# Interface variants of a minibinder against Acinetobacter SecB

The target is the preprotein translocase subunit SecB from Acinetobacter.

Target sequence: MSKAKSPINEALENIFLKNILLKSIRAENHHFDVELNPDIKYKVLLKHKVIQSSLLESTDHSQHLLRVSLSYGVKWVAEEDASKELAIIEADYMAEYKLKKVISDEAVDAFCLKNTGHNVWPYWRELVSTTTQRLGLPNLTLPLQKPVKES

Starting binder sequence: MTRKKIKLTARDKNGKVLLPEDQQPVVNLFEDEDGDIWYYYDLSVDEDDPNIVFYSLPFVPGGQYAYAYLFAPAGVDVDDLEEQLQEKVNQ

All structures and binding effects described here are computed predictions rather than measurements.

## 1. D36A+Y65H

The binder edits D36A+Y65H are predicted to be neutral against the starting design, which remains the baseline. In strand 3, alanine gives up the salt bridges from D36 to target K47 and K49, but also removes a negative charge near target E90, which may compensate. The loop histidine keeps contact with target L113 while losing the packing and backbone hydrogen bonding with V50.

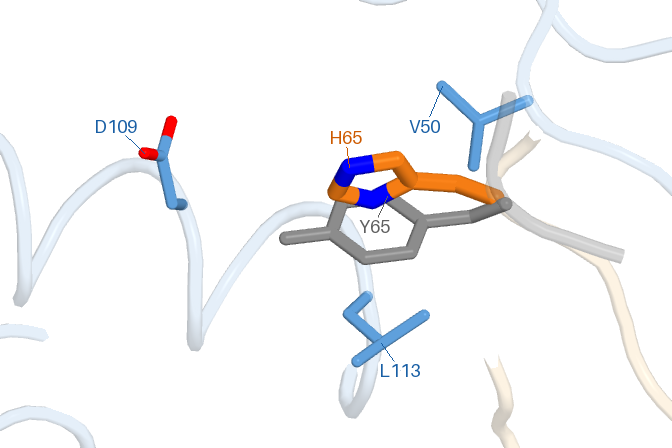
Y65H beside target V50, D109 and L113, with the old side chain gray, the new one orange and target residues blue. Only one of the repeated predictions is pictured each time, with dashes for its possible hydrogen bonds; the text counts only contacts that most of the models share.

## 2. D79E

D79E, in helix 1, is also predicted to be neutral. Aspartate forms a salt bridge with target K114 and touches S151, whereas the longer glutamate finds no stable partner. These contacts therefore seem dispensable.

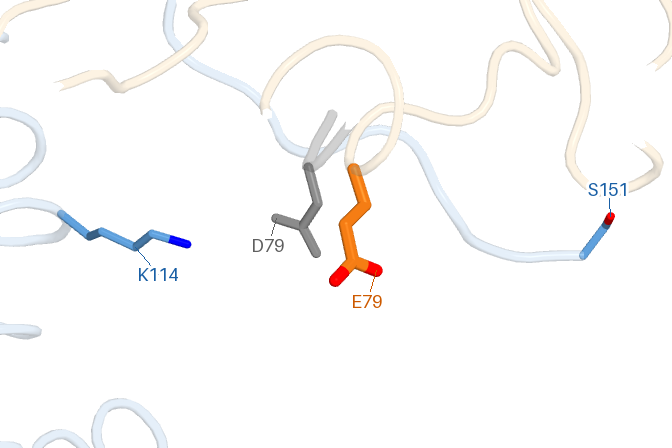
D79E with target K114 and S151.

## 3. Y41F

The predicted effect of the loop edit Y41F is neutral. Phenylalanine preserves the backbone hydrogen bond to target V44 and the packing against V44, L46, L140 and P143, and adds L142. This hydrophobic patch appears to have little use for the tyrosine hydroxyl.

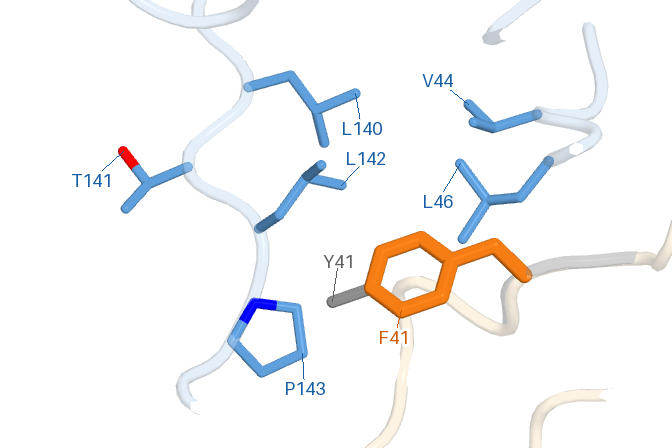
Y41F among target V44, L46, L140, L142 and P143.

## 4. D36W

D36W is predicted to be deleterious and is discarded. Tryptophan replaces the salt bridges with packing against target K47, K49 and S71, while K49 exchanges its contact with binder Y67 for one with binder Q64. Since alanine is tolerated in variant 1, lost charge alone is an unlikely explanation; nonpolar bulk beside the lysines may contribute.

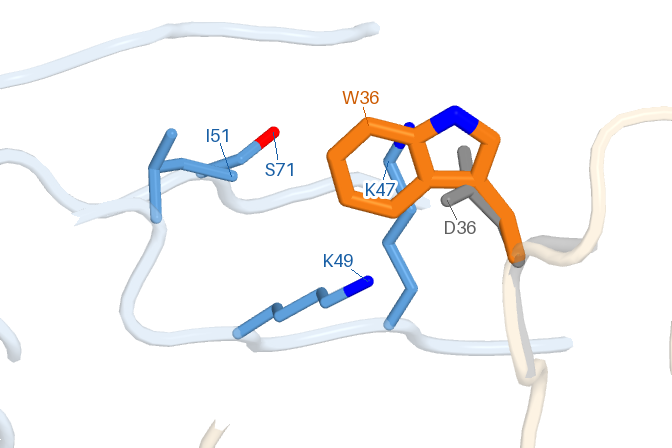
D36W with target K47, K49 and S71.

## 5. Y69L

In strand 5, Y69L is predicted to be neutral. Leucine still meets target W121 but loses the contact with L46 and the packing and hydrogen bond with H48. Binder Y39 now rests against target L46, possibly offsetting part of the loss.

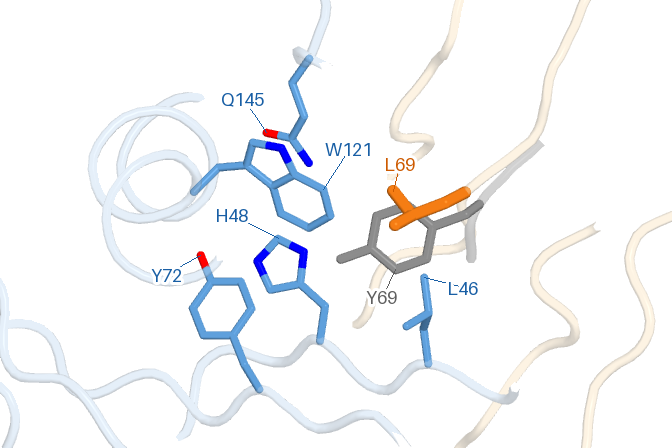
Y69L with target L46, H48 and W121.

## 6. Y65Q

Y65Q yields a neutral prediction. Glutamine retains the backbone hydrogen bond to target V50 and the contact with L113, although it no longer packs against V50. This loop position apparently does not require an aromatic ring.

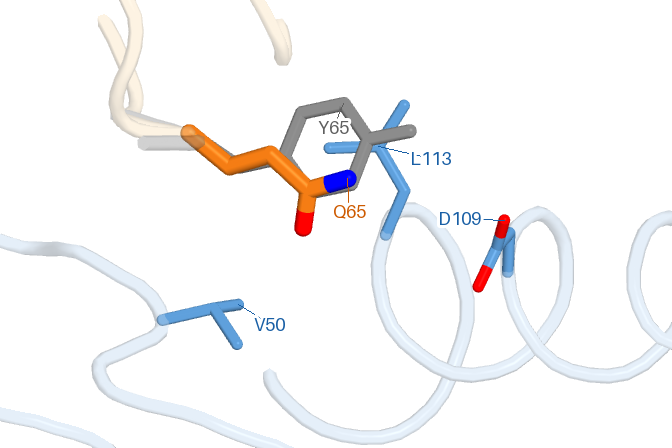
Y65Q near target V50, D109 and L113.

## 7. F54P

F54P, in strand 4, is predicted to be neutral. The phenyl ring lies against target W121, P143 and Q145, whereas proline only grazes K146. Binder Y69 trades target L46 and H48 for P143, and binder Y39 picks up L46. This rearrangement may cushion the removal of the ring.

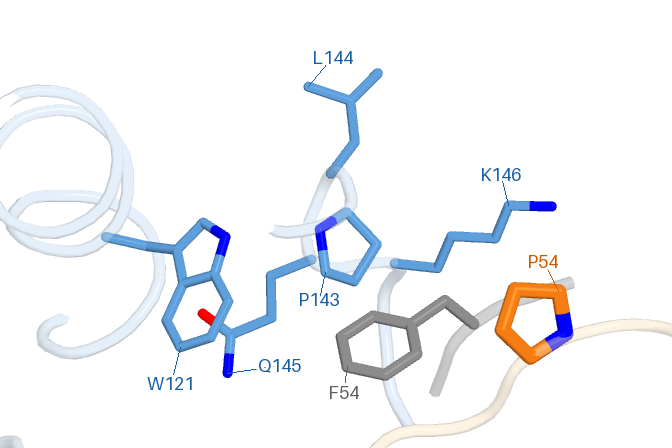
F54P with target W121, P143, Q145 and K146.

## 8. L43Y

The prediction for L43Y is neutral. Leucine and tyrosine at this loop position both contact target Y42 and V44, so the larger side chain gains no new partner.

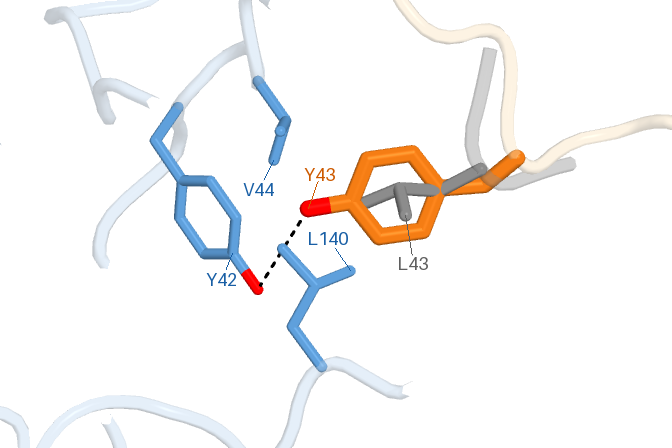
L43Y beside target Y42 and V44.

## 9. Q64L

Another loop edit, Q64L, is predicted to be neutral. Either side chain merely brushes target V50 and I51, probably leaving leucine little surface to bury. Binder Y67 loses its packing against target K49 and L113 at no evident cost.

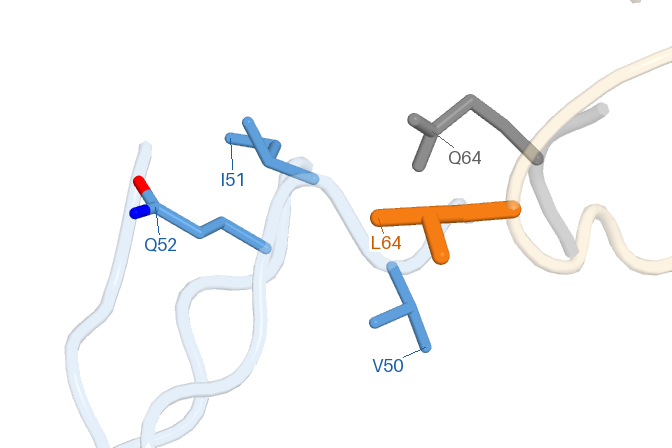
Q64L near target V50, I51 and Q52.

## 10. D36L

D36L has a deleterious predicted effect and is not kept. Leucine forfeits the salt bridges to target K47 and K49 and makes only glancing contact with them. As with tryptophan, a sizeable hydrophobic group seems a poor exchange for a carboxylate here.

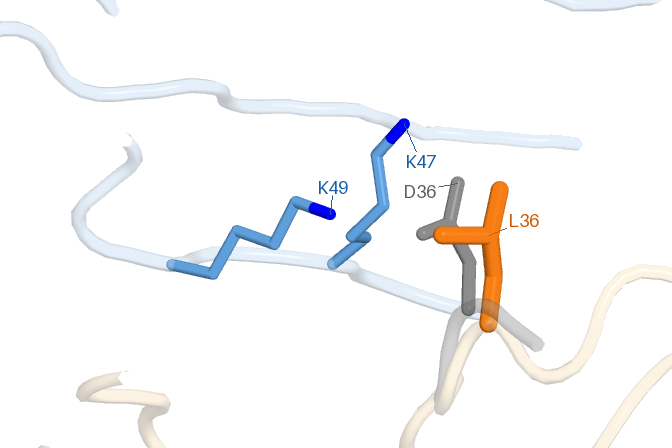
D36L with target K47 and K49.

## 11. Y41F+D79V

Together, Y41F+D79V are predicted to be neutral, so the baseline is still the starting design. F41 again adds target L142, while valine abandons target K114 and S151. New contacts from binder M1, Y39 and Y67 to target S83, L46 and the C112 backbone, respectively, bring no net advantage. The result agrees with variants 2 and 3.

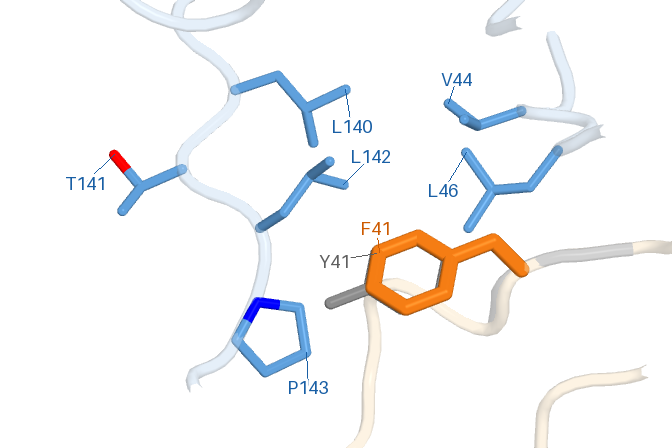
Y41F in the paired variant, with target V44, L46, L140, L142 and P143.

## 12. Y67A

Y67A, in strand 5, is predicted to be beneficial and becomes the baseline. Tyrosine lies against target H48, K49 and L113, pairs its backbone with H48 and hydrogen-bonds to the L113 backbone. Alanine retains only the H48 packing, and binder Y69 also loses its hydrogen bond to H48.

In return, binder P58, V60 and Q64 gain contacts with target K114, L113 and K49, respectively. A plausible inference is that removing the ring lets the neighbouring segment settle against the target, outweighing the lost bonds.

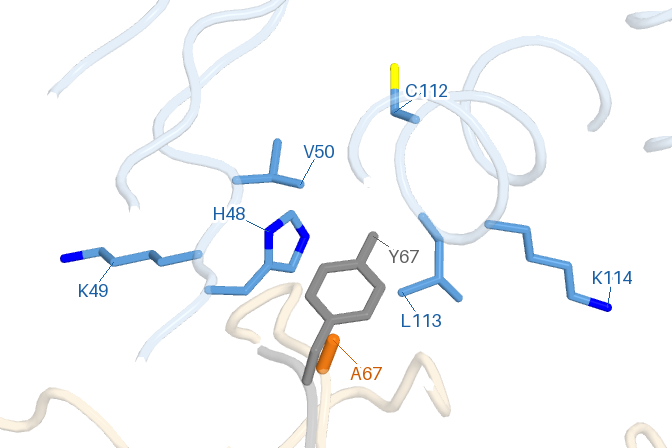
Y67A with target H48, K49, L113 and K114.

## 13. D36Y+Y40V

Against the new baseline, D36Y+Y40V is predicted to be neutral and is not adopted. Y36 rests on target K47 and K49 without salt bridges, and position 40, also in strand 3, switches from target K43 to L45. The more polar tyrosine may suit the lysines better than leucine or tryptophan does, or valine may mask a penalty; the pair cannot separate these readings.

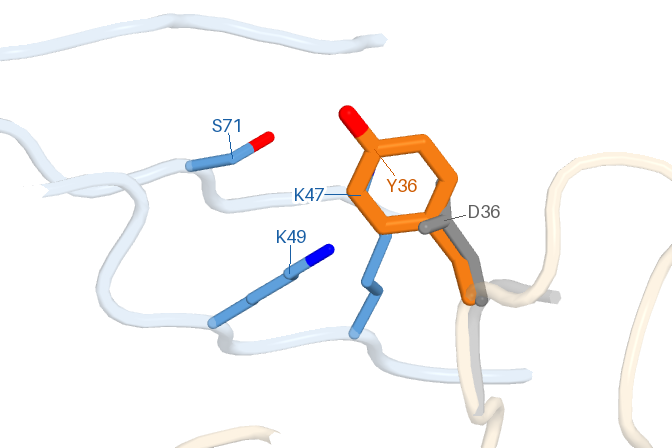
D36Y with target K47, K49 and S71.

## 14. Y40E+E47Q

The combination Y40E+E47Q is predicted to be beneficial, and both edits are carried forward. E40 keeps the contact with target K43 and adds L45. Loop residue E47 has no stable partner in the baseline, while glutamine lightly touches target P143. Binder Y69 regains its hydrogen bond to target H48, and binder Y65 loses contact with target C112.

Glutamate may suit the positive charge of K43, although no salt bridge is modelled. Neither edit is tested alone, so the credit cannot be divided.

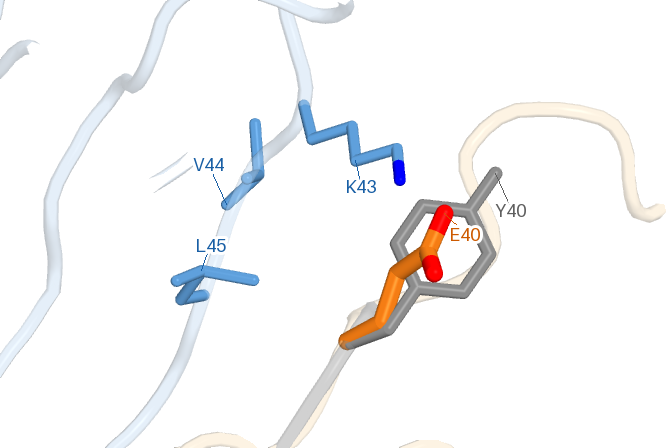
Y40E beside target K43, V44 and L45.

## 15. R3M

R3M, in strand 1, is predicted to be neutral and leaves the baseline unchanged. Methionine removes a positive charge near target K43 but makes no lasting contact. Elsewhere, binder F54 and Y55 engage target K146, and binder Y69 exchanges target L46 for Q145. Any repulsion from the arginine appears minor.

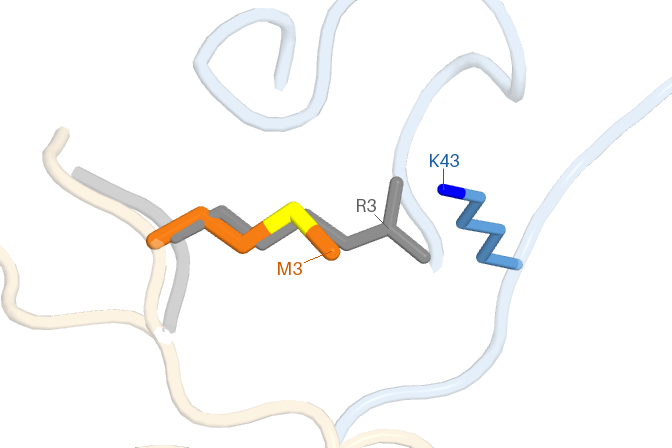
R3M near target K43.

## 16. Y39V

Predicted to be beneficial, the strand 3 edit Y39V joins the baseline. Valine maintains the backbone hydrogen bond to target L46 but drops the contact with K47, and binder Y69 loses its hydrogen bond to target H48. The contacts do not explain the gain. Beta-branched valine favours extended conformations, so it might steady the strand that pairs with the target.

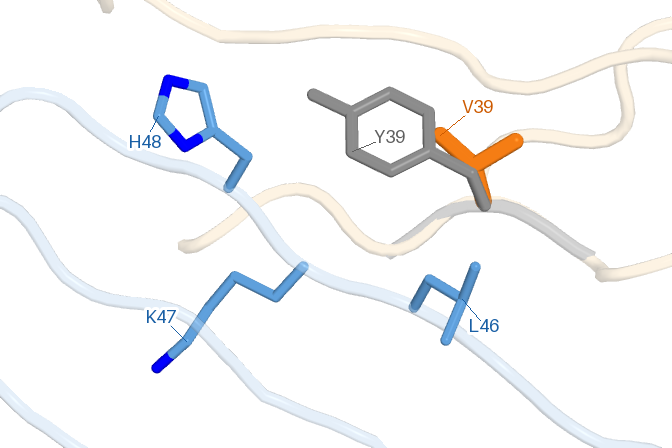
Y39V with target L46, K47 and H48.

## 17. E40P+V60K

E40P+V60K is predicted to be neutral, and neither edit is retained. Proline keeps contact with target L45 but loses K43. In its loop, K60 still touches target L113 and adds a salt bridge to D109, while binder Y41 gains target L142. The edits may offset each other, or each may matter little.

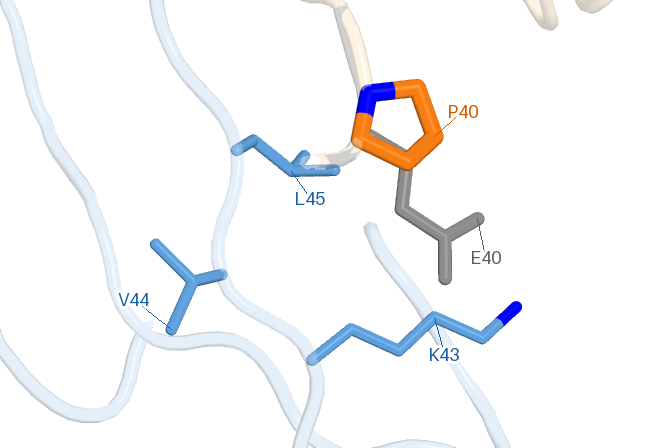
E40P beside target K43, V44 and L45.

## The resulting design and the preferences of SecB

The best design is variant 16, which carries Y39V+Y40E+E47Q+Y67A. It is predicted to be far better than the start, and its interface is modelled with confidence.

Final binder sequence: MTRKKIKLTARDKNGKVLLPEDQQPVVNLFEDEDGDIWVEYDLSVDQDDPNIVFYSLPFVPGGQYAAAYLFAPAGVDVDDLEEQLQEKVNQ

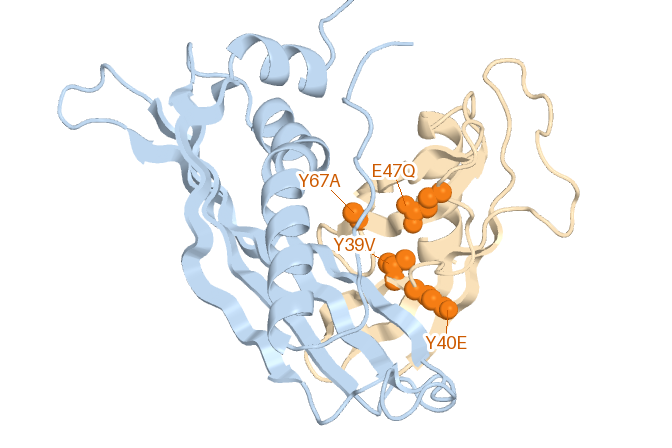
The final complex, with the target pale blue, the binder pale orange and side chains that differ from the start as orange spheres.

The predictions favour a binder that pairs its backbone with the target strand, through binder Y41, V39 and Y65 opposite target V44, L46 and V50. Large hydrophobic side chains accompany this pairing. Binder W38, which is never varied, covers target L45 to K47, G73 to K75 and I88, and either tyrosine or phenylalanine at binder position 41 fits the patch around target L140 and P143. Binder F54 and Y69 meet target W121, though each tolerates a smaller replacement.

Elsewhere on the binder, the predictions favour a small residue at 67, with P58 and V60 reaching target L113, along with valine at 39 and glutamate at 40 combined with glutamine at 47. Aspartate at 36 suits target K47 and K49, although alanine and tyrosine are tolerated in paired edits. The choices to avoid are leucine or tryptophan at 36 and bulky tyrosine at 39 or 67, while the edits tried at binder positions 3, 43, 64, 65 and 79 offer no predicted gain.